Substitutions in a nanobody modelled against a DUF1844 protein

The target was a DUF1844 domain-containing protein from Acidobacteriota.

Target sequence: MNPAVPEASLTALMHLLAEQALMALGVPHPMMKDAPPANPAVARFYVDLLEVLKAKTEGARGAEESRQLEDLLYGLRMRVMDLKPAAGVPVDPKP

Starting nanobody, numbered sequentially along its chain: EVQLVESGGGVVQPGGSLRLSCVASRIRSVLLVVAWYRQTPGNQRDWLATIFSLGATGYADSVKGRFTVSRDNAKNTVYLQMNSLRPEDTALYYCRDELTGYWGQGTLVTVSS

In silico complex, binder last:
């Protein structure tokens, strides 16, 4: 499949980072048929990147960009809260 | 809270086509990753297709080549075009917002003679 290349924008960058976080939480990506098991640490990394992006673009976003960024972070934080960290449990037992 | 509403289900003969819609109820909601599932009584929901906001799509082998997922971001809507329908496609069809985990209420598709 050859999807159209999306227009470069802050919104596209936010979506790219959020999609990476979702893939790290186990959401299948069509281009990765053998996706690895969910990895909360990797998901947290992408959420942290969105937090960095939010901080570094403060005052430079339009209203819609800001609203979308907040919606993305809210959804991702809820998804991450539903996962148990691997502390005290070996990483590999997770399928 | 984002609410998803599926529509377009109905009764169709084998070999027929239907187009399902999944609309987010809140204006300008972020539909980052949306997936279609279906469920028959007594069974788990089966994944069918996923579409990402940046354009990637994927399909379960059982529907690849017959079903096409697409989106219209201006309408905040995701579609599932179902062609060459078979009786085993009879199910309740759901869309799911994979960012939030929210499901729609489902739309019934019945494929029978």
């Amino acid at each position: 499949m050859n999807p159209a290349v999306p227009e470069a924008s802050l919104t596209a960058l936010m979506h790219l980072l959020a999609e990476q976080a979702l893939m790290a939480l186990g959401v299948p990506h069509p281009m990765m048929k053998d996706a690895p098991p969910a990895n909360p640490a990797v998901a947290r990394f992408y959420v942290d990147l969105l937090e960095v992006l939010k901080a570094k673009t403060e005052g430079a976003r339009g209203a819609e960009e800001s609203r979308q960024l907040e919606d993305l972070l809210y959804g991702l934080r809820m998804r991450v809260m539903d996962l148990k960290p691997a502390a005290g449990v070996p990483v590999d037992p997770k399928p | 809270e984002v609410q998803l509403v599926e529509s377009g289900g109905g009764v169709v003969q084998p070999g027929g086509s239907l187009r399902l819609s999944c609309v987010a109820s809140r204006i300008r909601s972020v539909l980052l990753v949306v997936a279609w599932y279906r469920q028959t009584p007594g069974n788990q929901r089966d994944w069918l297709a996923t579409i990402f906001s940046l354009g990637a799509t994927g399909y379960a082998d059982s529907v690849k080549g017959r079903f096409t997922v697409s989106r219209d971001n201006a309408k905040n809507t995701v579609y599932l075009q179902m062609n060459s329908l078979r009786p085993e496609d009879t199910a309740l069809y759901y869309c799911r917002d994979e960012l939030t985990g929210y499901w729609g209420q489902g739309t019934l598709v019945t494929v029978s003679s």

Every structure and outcome here was computed, and none was measured.

The first variant combined V33->L in CDR1 with S53->Y in CDR2, and computationally it bound less favorably than the starting nanobody, which remained the baseline. L33 still lay against target L22. Y53 reached target P6 and A12 but gave up serine's side-chain hydrogen bonds to target H15 and E19, and the binder shifted. Losing those bonds was a plausible cost, although neither substitution was tested alone.

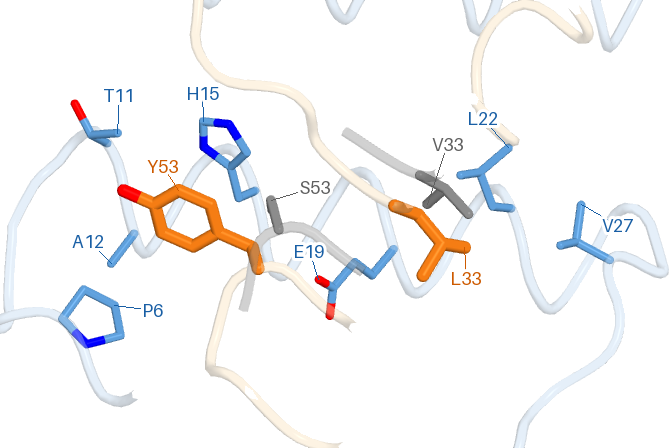
S53->Y and V33->L near target H15, E19 and L22, with old side chains gray, new ones orange and target residues blue. The close-ups each come from a single predicted structure, whose polar contacts are dashed; only those that persist from model to model count as bonds in the text.

The variant V33->I gave about the same predicted affinity and was not kept. Isoleucine preserved the contact with target L22 and added one with E19, suggesting that the site had room for another carbon but gained little from it.

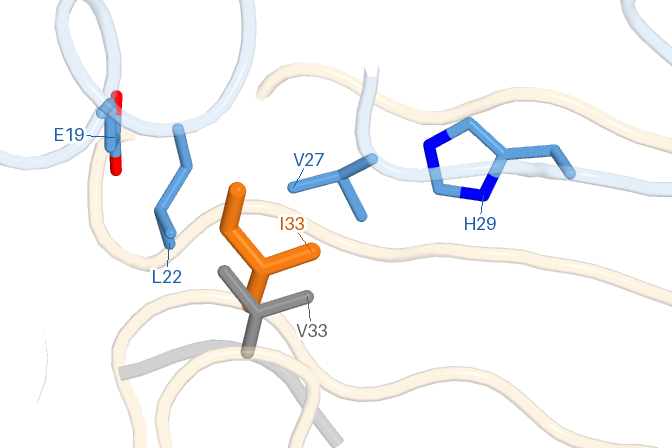
V33->I beside target E19, L22 and V27.

With E98->Y in CDR3, the modelled grip on the target tightened, and this variant became the baseline. Both residues rested against target V27 and hydrogen-bonded through the backbone to target R79, so the contacts did not explain the gain. An uncharged ring may simply have suited the nonpolar valine better than a carboxylate did.

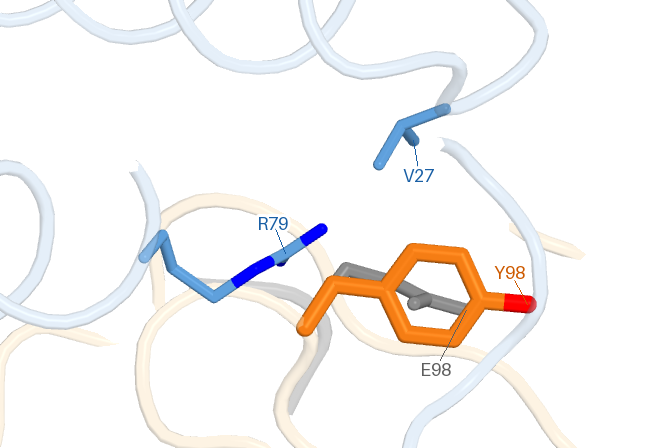
E98->Y beside target V27 and R79.

Together, R28->I and L32->I in CDR1 were predicted to strengthen binding, and both were carried forward. R28 had only grazed target R67 and D71, and I28 made no lasting contact. I32 kept leucine's partners on the target helices: H15, A18, E19, L22 and L72. Nearby, binder S29 gained a hydrogen bond to target D71, and binder V30 met target H15. The loop may have settled better, but neither substitution could be credited separately.

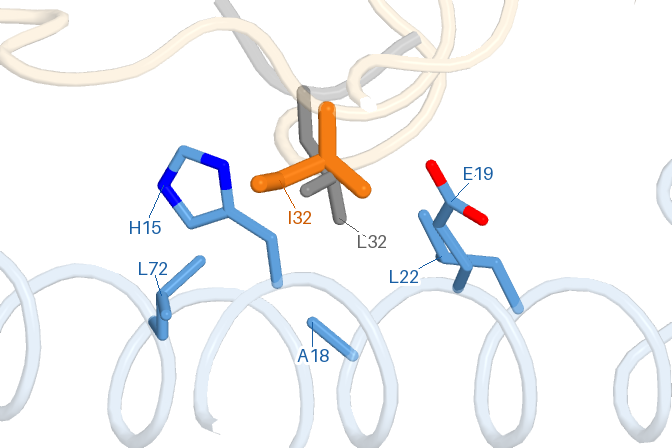
L32->I among target H15, A18, E19, L22 and L72.

In the calculations, the binder carrying L54->F in CDR2 bound less well than the baseline and was set aside. Phenylalanine kept target P6, A12, H15 and L16 but lost leucine's packing and backbone hydrogen bond with target E19. Neighboring binder S53 also lost a hydrogen bond to that glutamate, so the larger ring probably disturbed the loop's polar attachment.

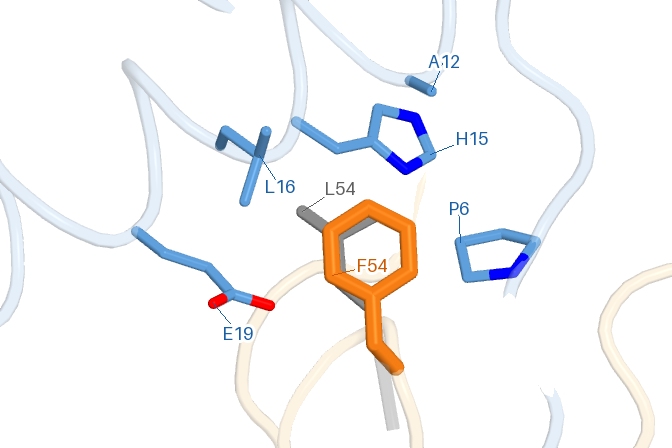
L54->F among target P6, A12, H15, L16 and E19.

The variant T57->W in CDR2 brought a gain in predicted affinity and became the baseline. Threonine had only brushed target P30, whereas tryptophan reached target M1. Binder framework residue W47 also came against target P28, H29 and M32. This added packing on the target's loops apparently outweighed the loss of binder F52's contact with target P30 and binder Y98's backbone bond to target R79.

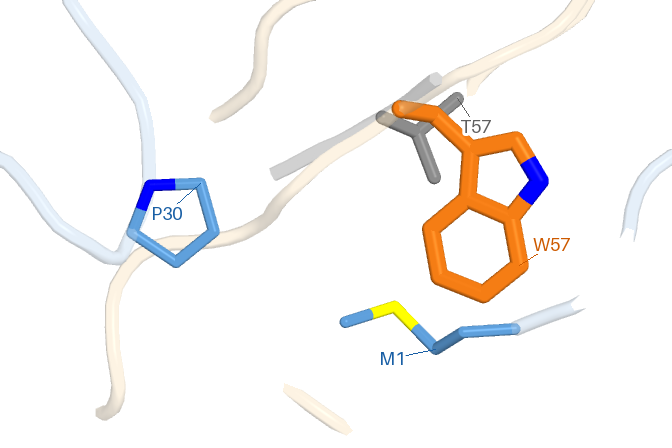
T57->W with target M1 and P30.

When L54->F was tried on this new baseline, the modelled grip loosened greatly. The ring now touched only target P6, giving up A12, H15, L16 and E19, while binder S53 lost its hydrogen bond to target H15 and binder W57 left target M1. Leucine stayed, and the two results suggested that shape mattered here as well as hydrophobicity.

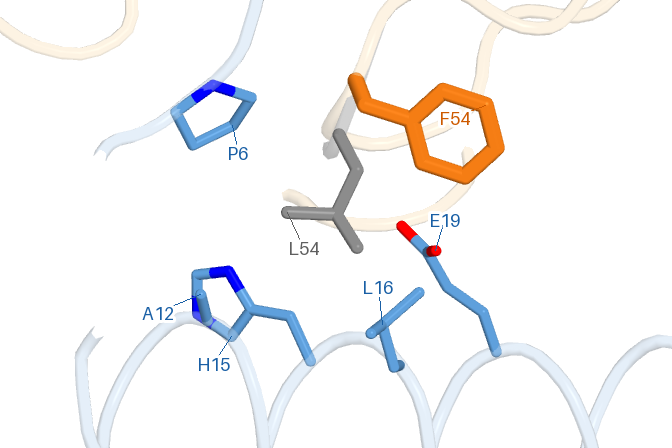
L54->F in the W57 background, with target P6, A12, H15, L16 and E19.

The pairing of V30->T in CDR1 and G58->S in CDR2 was predicted to weaken binding and was dropped. The more polar T30 kept target H15 but lost Q68 and L72, while S58 settled against target P30. The binder shifted, and its W47 lost target P28, H29 and M32. Either substitution could have caused the loss.

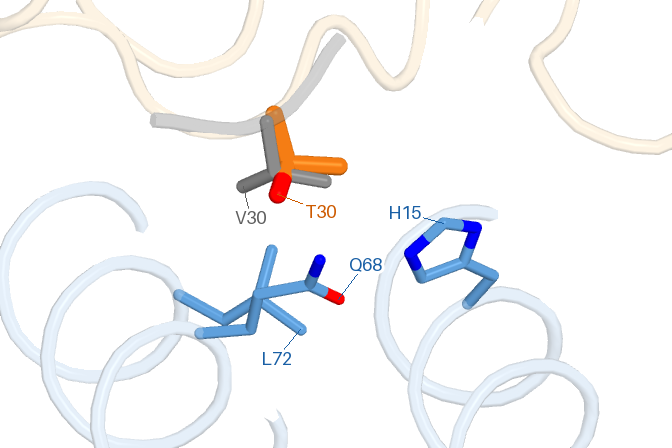
V30->T beside target H15, Q68 and L72.

Computationally, the binder carrying V33->T bound far less favorably than the baseline, so valine stayed. Valine had touched target L22 and V27, and threonine kept only V27. Binder W47 and S53 lost contacts too. Threonine is nearly valine's shape, with a hydroxyl replacing a methyl group. Since isoleucine had been tolerated, the likely problem was polarity against a nonpolar patch.

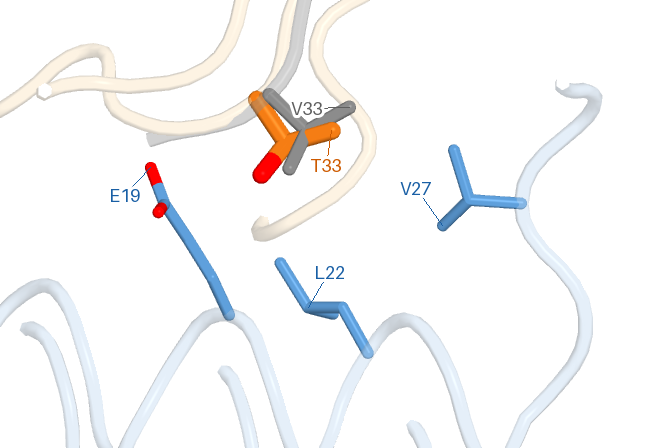
V33->T beside target E19, L22 and V27.

Combining V33->T with F52->T in CDR2 gave a large loss of predicted affinity, and neither was kept. T33 only skimmed the target. T52 gained a hydrogen bond to target E19 and contacts with H29 and P30, but surrendered the ring's packing against target M23 and V27. Because V33->T was already very costly alone, the share due to F52->T was unclear.

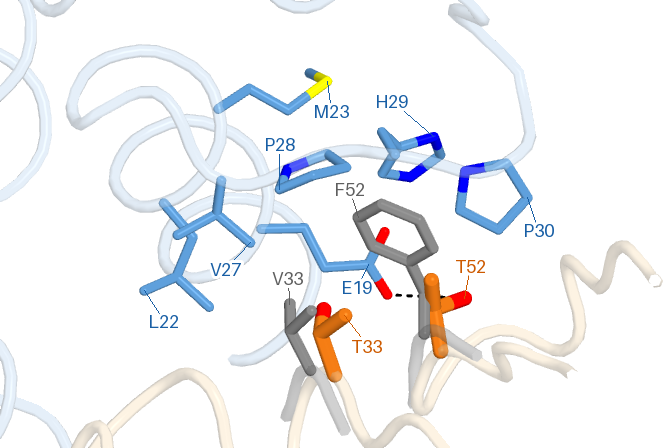
F52->T and V33->T with target E19, L22, M23, V27, H29 and P30.

With T50->P in CDR2, the computed grip loosened sharply, and the baseline stood. Threonine had hydrogen-bonded to the backbone of target P28, whereas proline found no stable partner. The binder shifted, and its W47 lost target P28 and H29. Proline cannot donate a hydrogen bond and also restricts the backbone, and either property could have mattered.

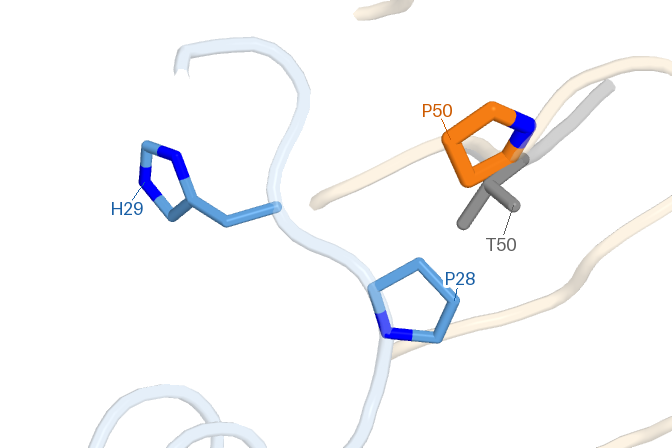
T50->P beside target P28 and H29.

The CDR2 substitution A56->I was predicted to weaken binding greatly and was discarded. Alanine had scarcely reached target P3, and isoleucine held no contact, so direct interactions explained little. Elsewhere, binder I32, W47 and L54 each lost some packing, and binder R96 came near the like-charged target R79. The added bulk may have acted indirectly.

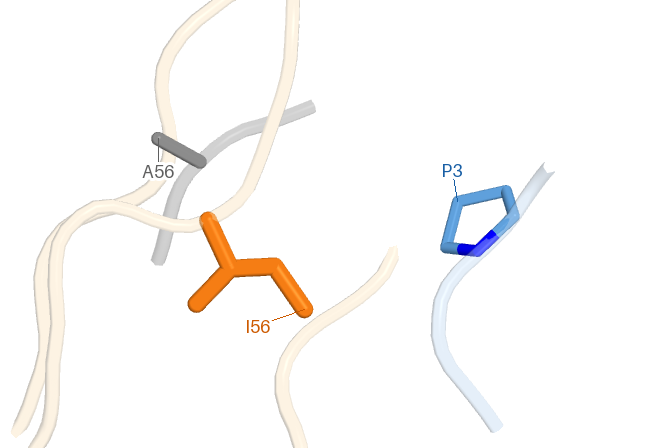
A56->I near target P3.

The binder carrying both V30->T and F52->T was computed to bind far less well than the baseline, which was retained. T30 lost target L72 and only grazed H15 and Q68, while T52 kept target E19 but lost M23 and V27. Binder L54 also lost its backbone bond to target E19. Reduced nonpolar packing was a plausible cause, though it could not be assigned to one position.

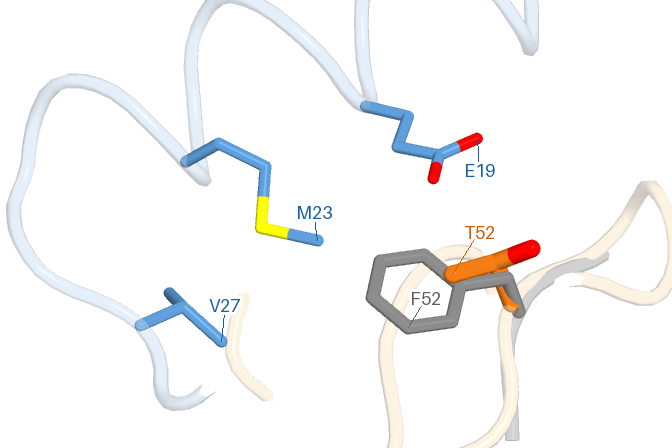
F52->T beside target E19, M23 and V27.

The variant S29->L in CDR1 showed a steep fall in predicted affinity and was not adopted. Serine had hydrogen-bonded to target D71, a bond that leucine's side chain cannot make, and leucine found no replacement contact. Binder S53 and L54 also lost hydrogen bonds, suggesting that this small polar anchor helped to seat CDR2 as well.

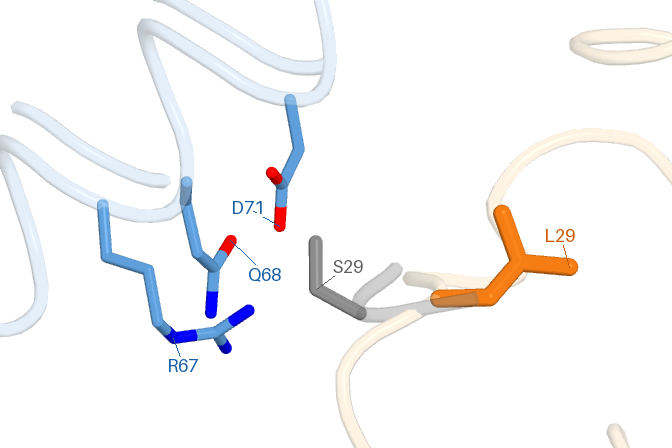
S29->L near target R67, Q68 and D71.

With A35->I in CDR1, the predicted grip became much looser, so alanine stayed. Isoleucine turned a marginal contact with target P28 into real packing, while binder T100 lost its backbone hydrogen bond to target R79. These changes did not readily explain so large a loss, although crowding by the bigger side chain was possible.

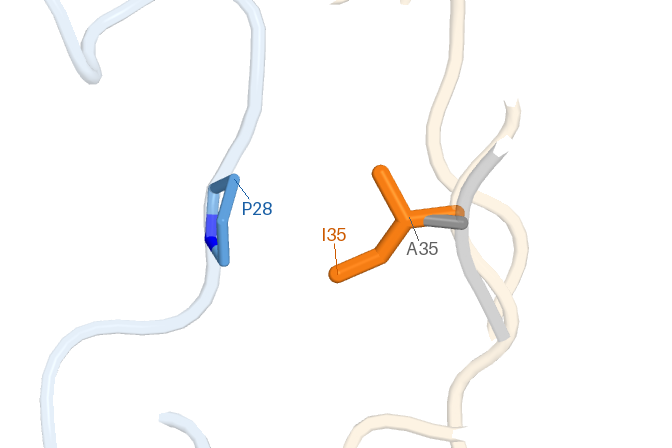
A35->I beside target P28.

In the computational screen, S53->T weakened binding markedly and was rejected. Threonine kept the hydrogen bonds to target E19 and touched L16, but lost the bond to target H15. Binder L54 lost target A12 and H15, along with its backbone bond to E19. As with tyrosine earlier, a side chain larger than serine seemed to upset the fit of its neighbor.

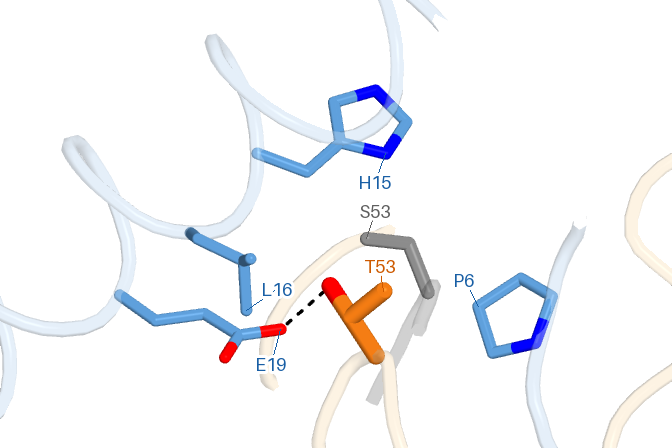
S53->T among target P6, H15, L16 and E19.

Computationally, the binder carrying L99->F in CDR3 bound far less favorably than the baseline, and leucine was retained. It had lain against target L72, G75 and L76, with a backbone bond to R79. The variant could not be placed reliably on the target, so its contacts were unknown. A rigid ring may have fitted poorly in the shallow space over the glycine.

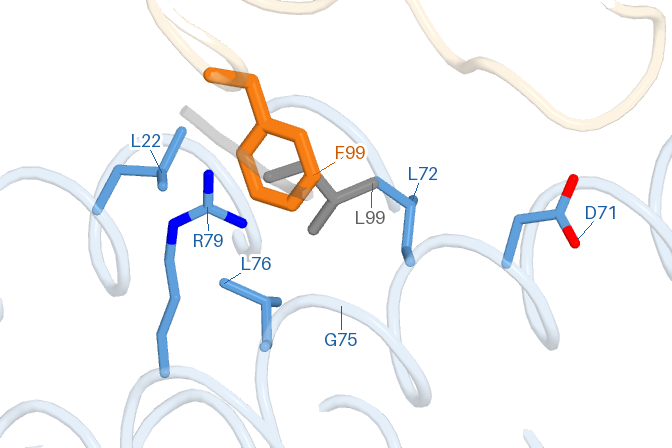
L99->F with target L72, G75, L76 and R79.

The variant Y98->T produced a large loss of predicted affinity and was not kept. Threonine held target V27 and regained the backbone bond to R79, but lost target P28, while binder I32, V33 and W47 also lost packing. With glutamate and threonine both faring worse than tyrosine, a broad aromatic surface appeared to suit this target loop.

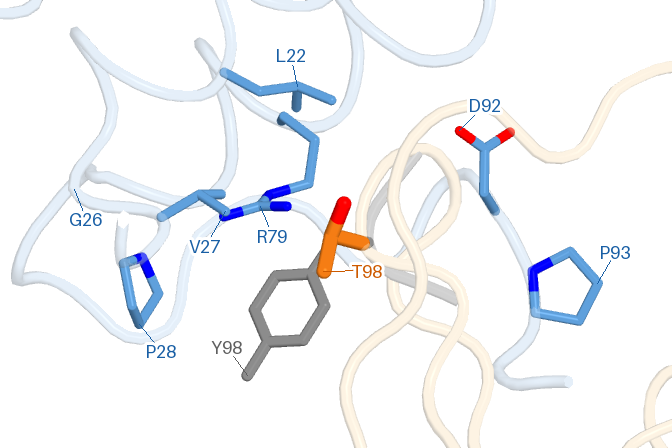
Y98->T with target V27, P28 and R79.

The best design overall carried R28->I, L32->I, T57->W and E98->Y. It was predicted to bind far better than the starting nanobody, and its interface was modelled with confidence.

Final sequence: EVQLVESGGGVVQPGGSLRLSCVASRIISVLIVVAWYRQTPGNQRDWLATIFSLGAWGYADSVKGRFTVSRDNAKNTVYLQMNSLRPEDTALYYCRDYLTGYWGQGTLVTVSS

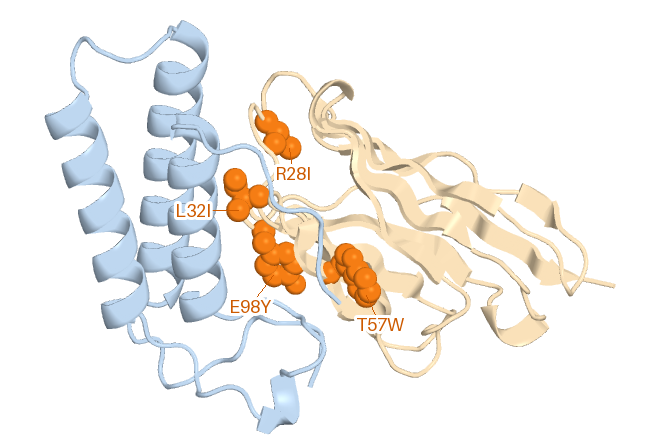
The final complex, with the target pale blue, the binder pale orange and the side chains that differ from the start as orange spheres.

Against the target's helices, the predictions favored aliphatic side chains: binder V30, I32 and V33 across the surface formed by target H15, L22 and L72, binder L54 by target A12 and L16, and binder L99 over target G75. They also favored small hydroxyl-bearing anchors, with binder S29 bonding to target D71, S53 to target H15 and E19, and T50 to the backbone of target P28. Backbone hydrogen bonds tied binder L99 and T100 to target R79.

Around the target's loops, the preferred design used aromatic residues: binder W47, F52 and Y98 along the stretch from target V27 to M32, W57 at target M1, and framework Y37 and W103 at target P93. Of these, only positions 57 and 98 were tested individually. The predictions argued against replacing the hydroxyl anchors, making binder position 33 polar, enlarging A35 or A56 to isoleucine, or putting phenylalanine in place of L54 or L99.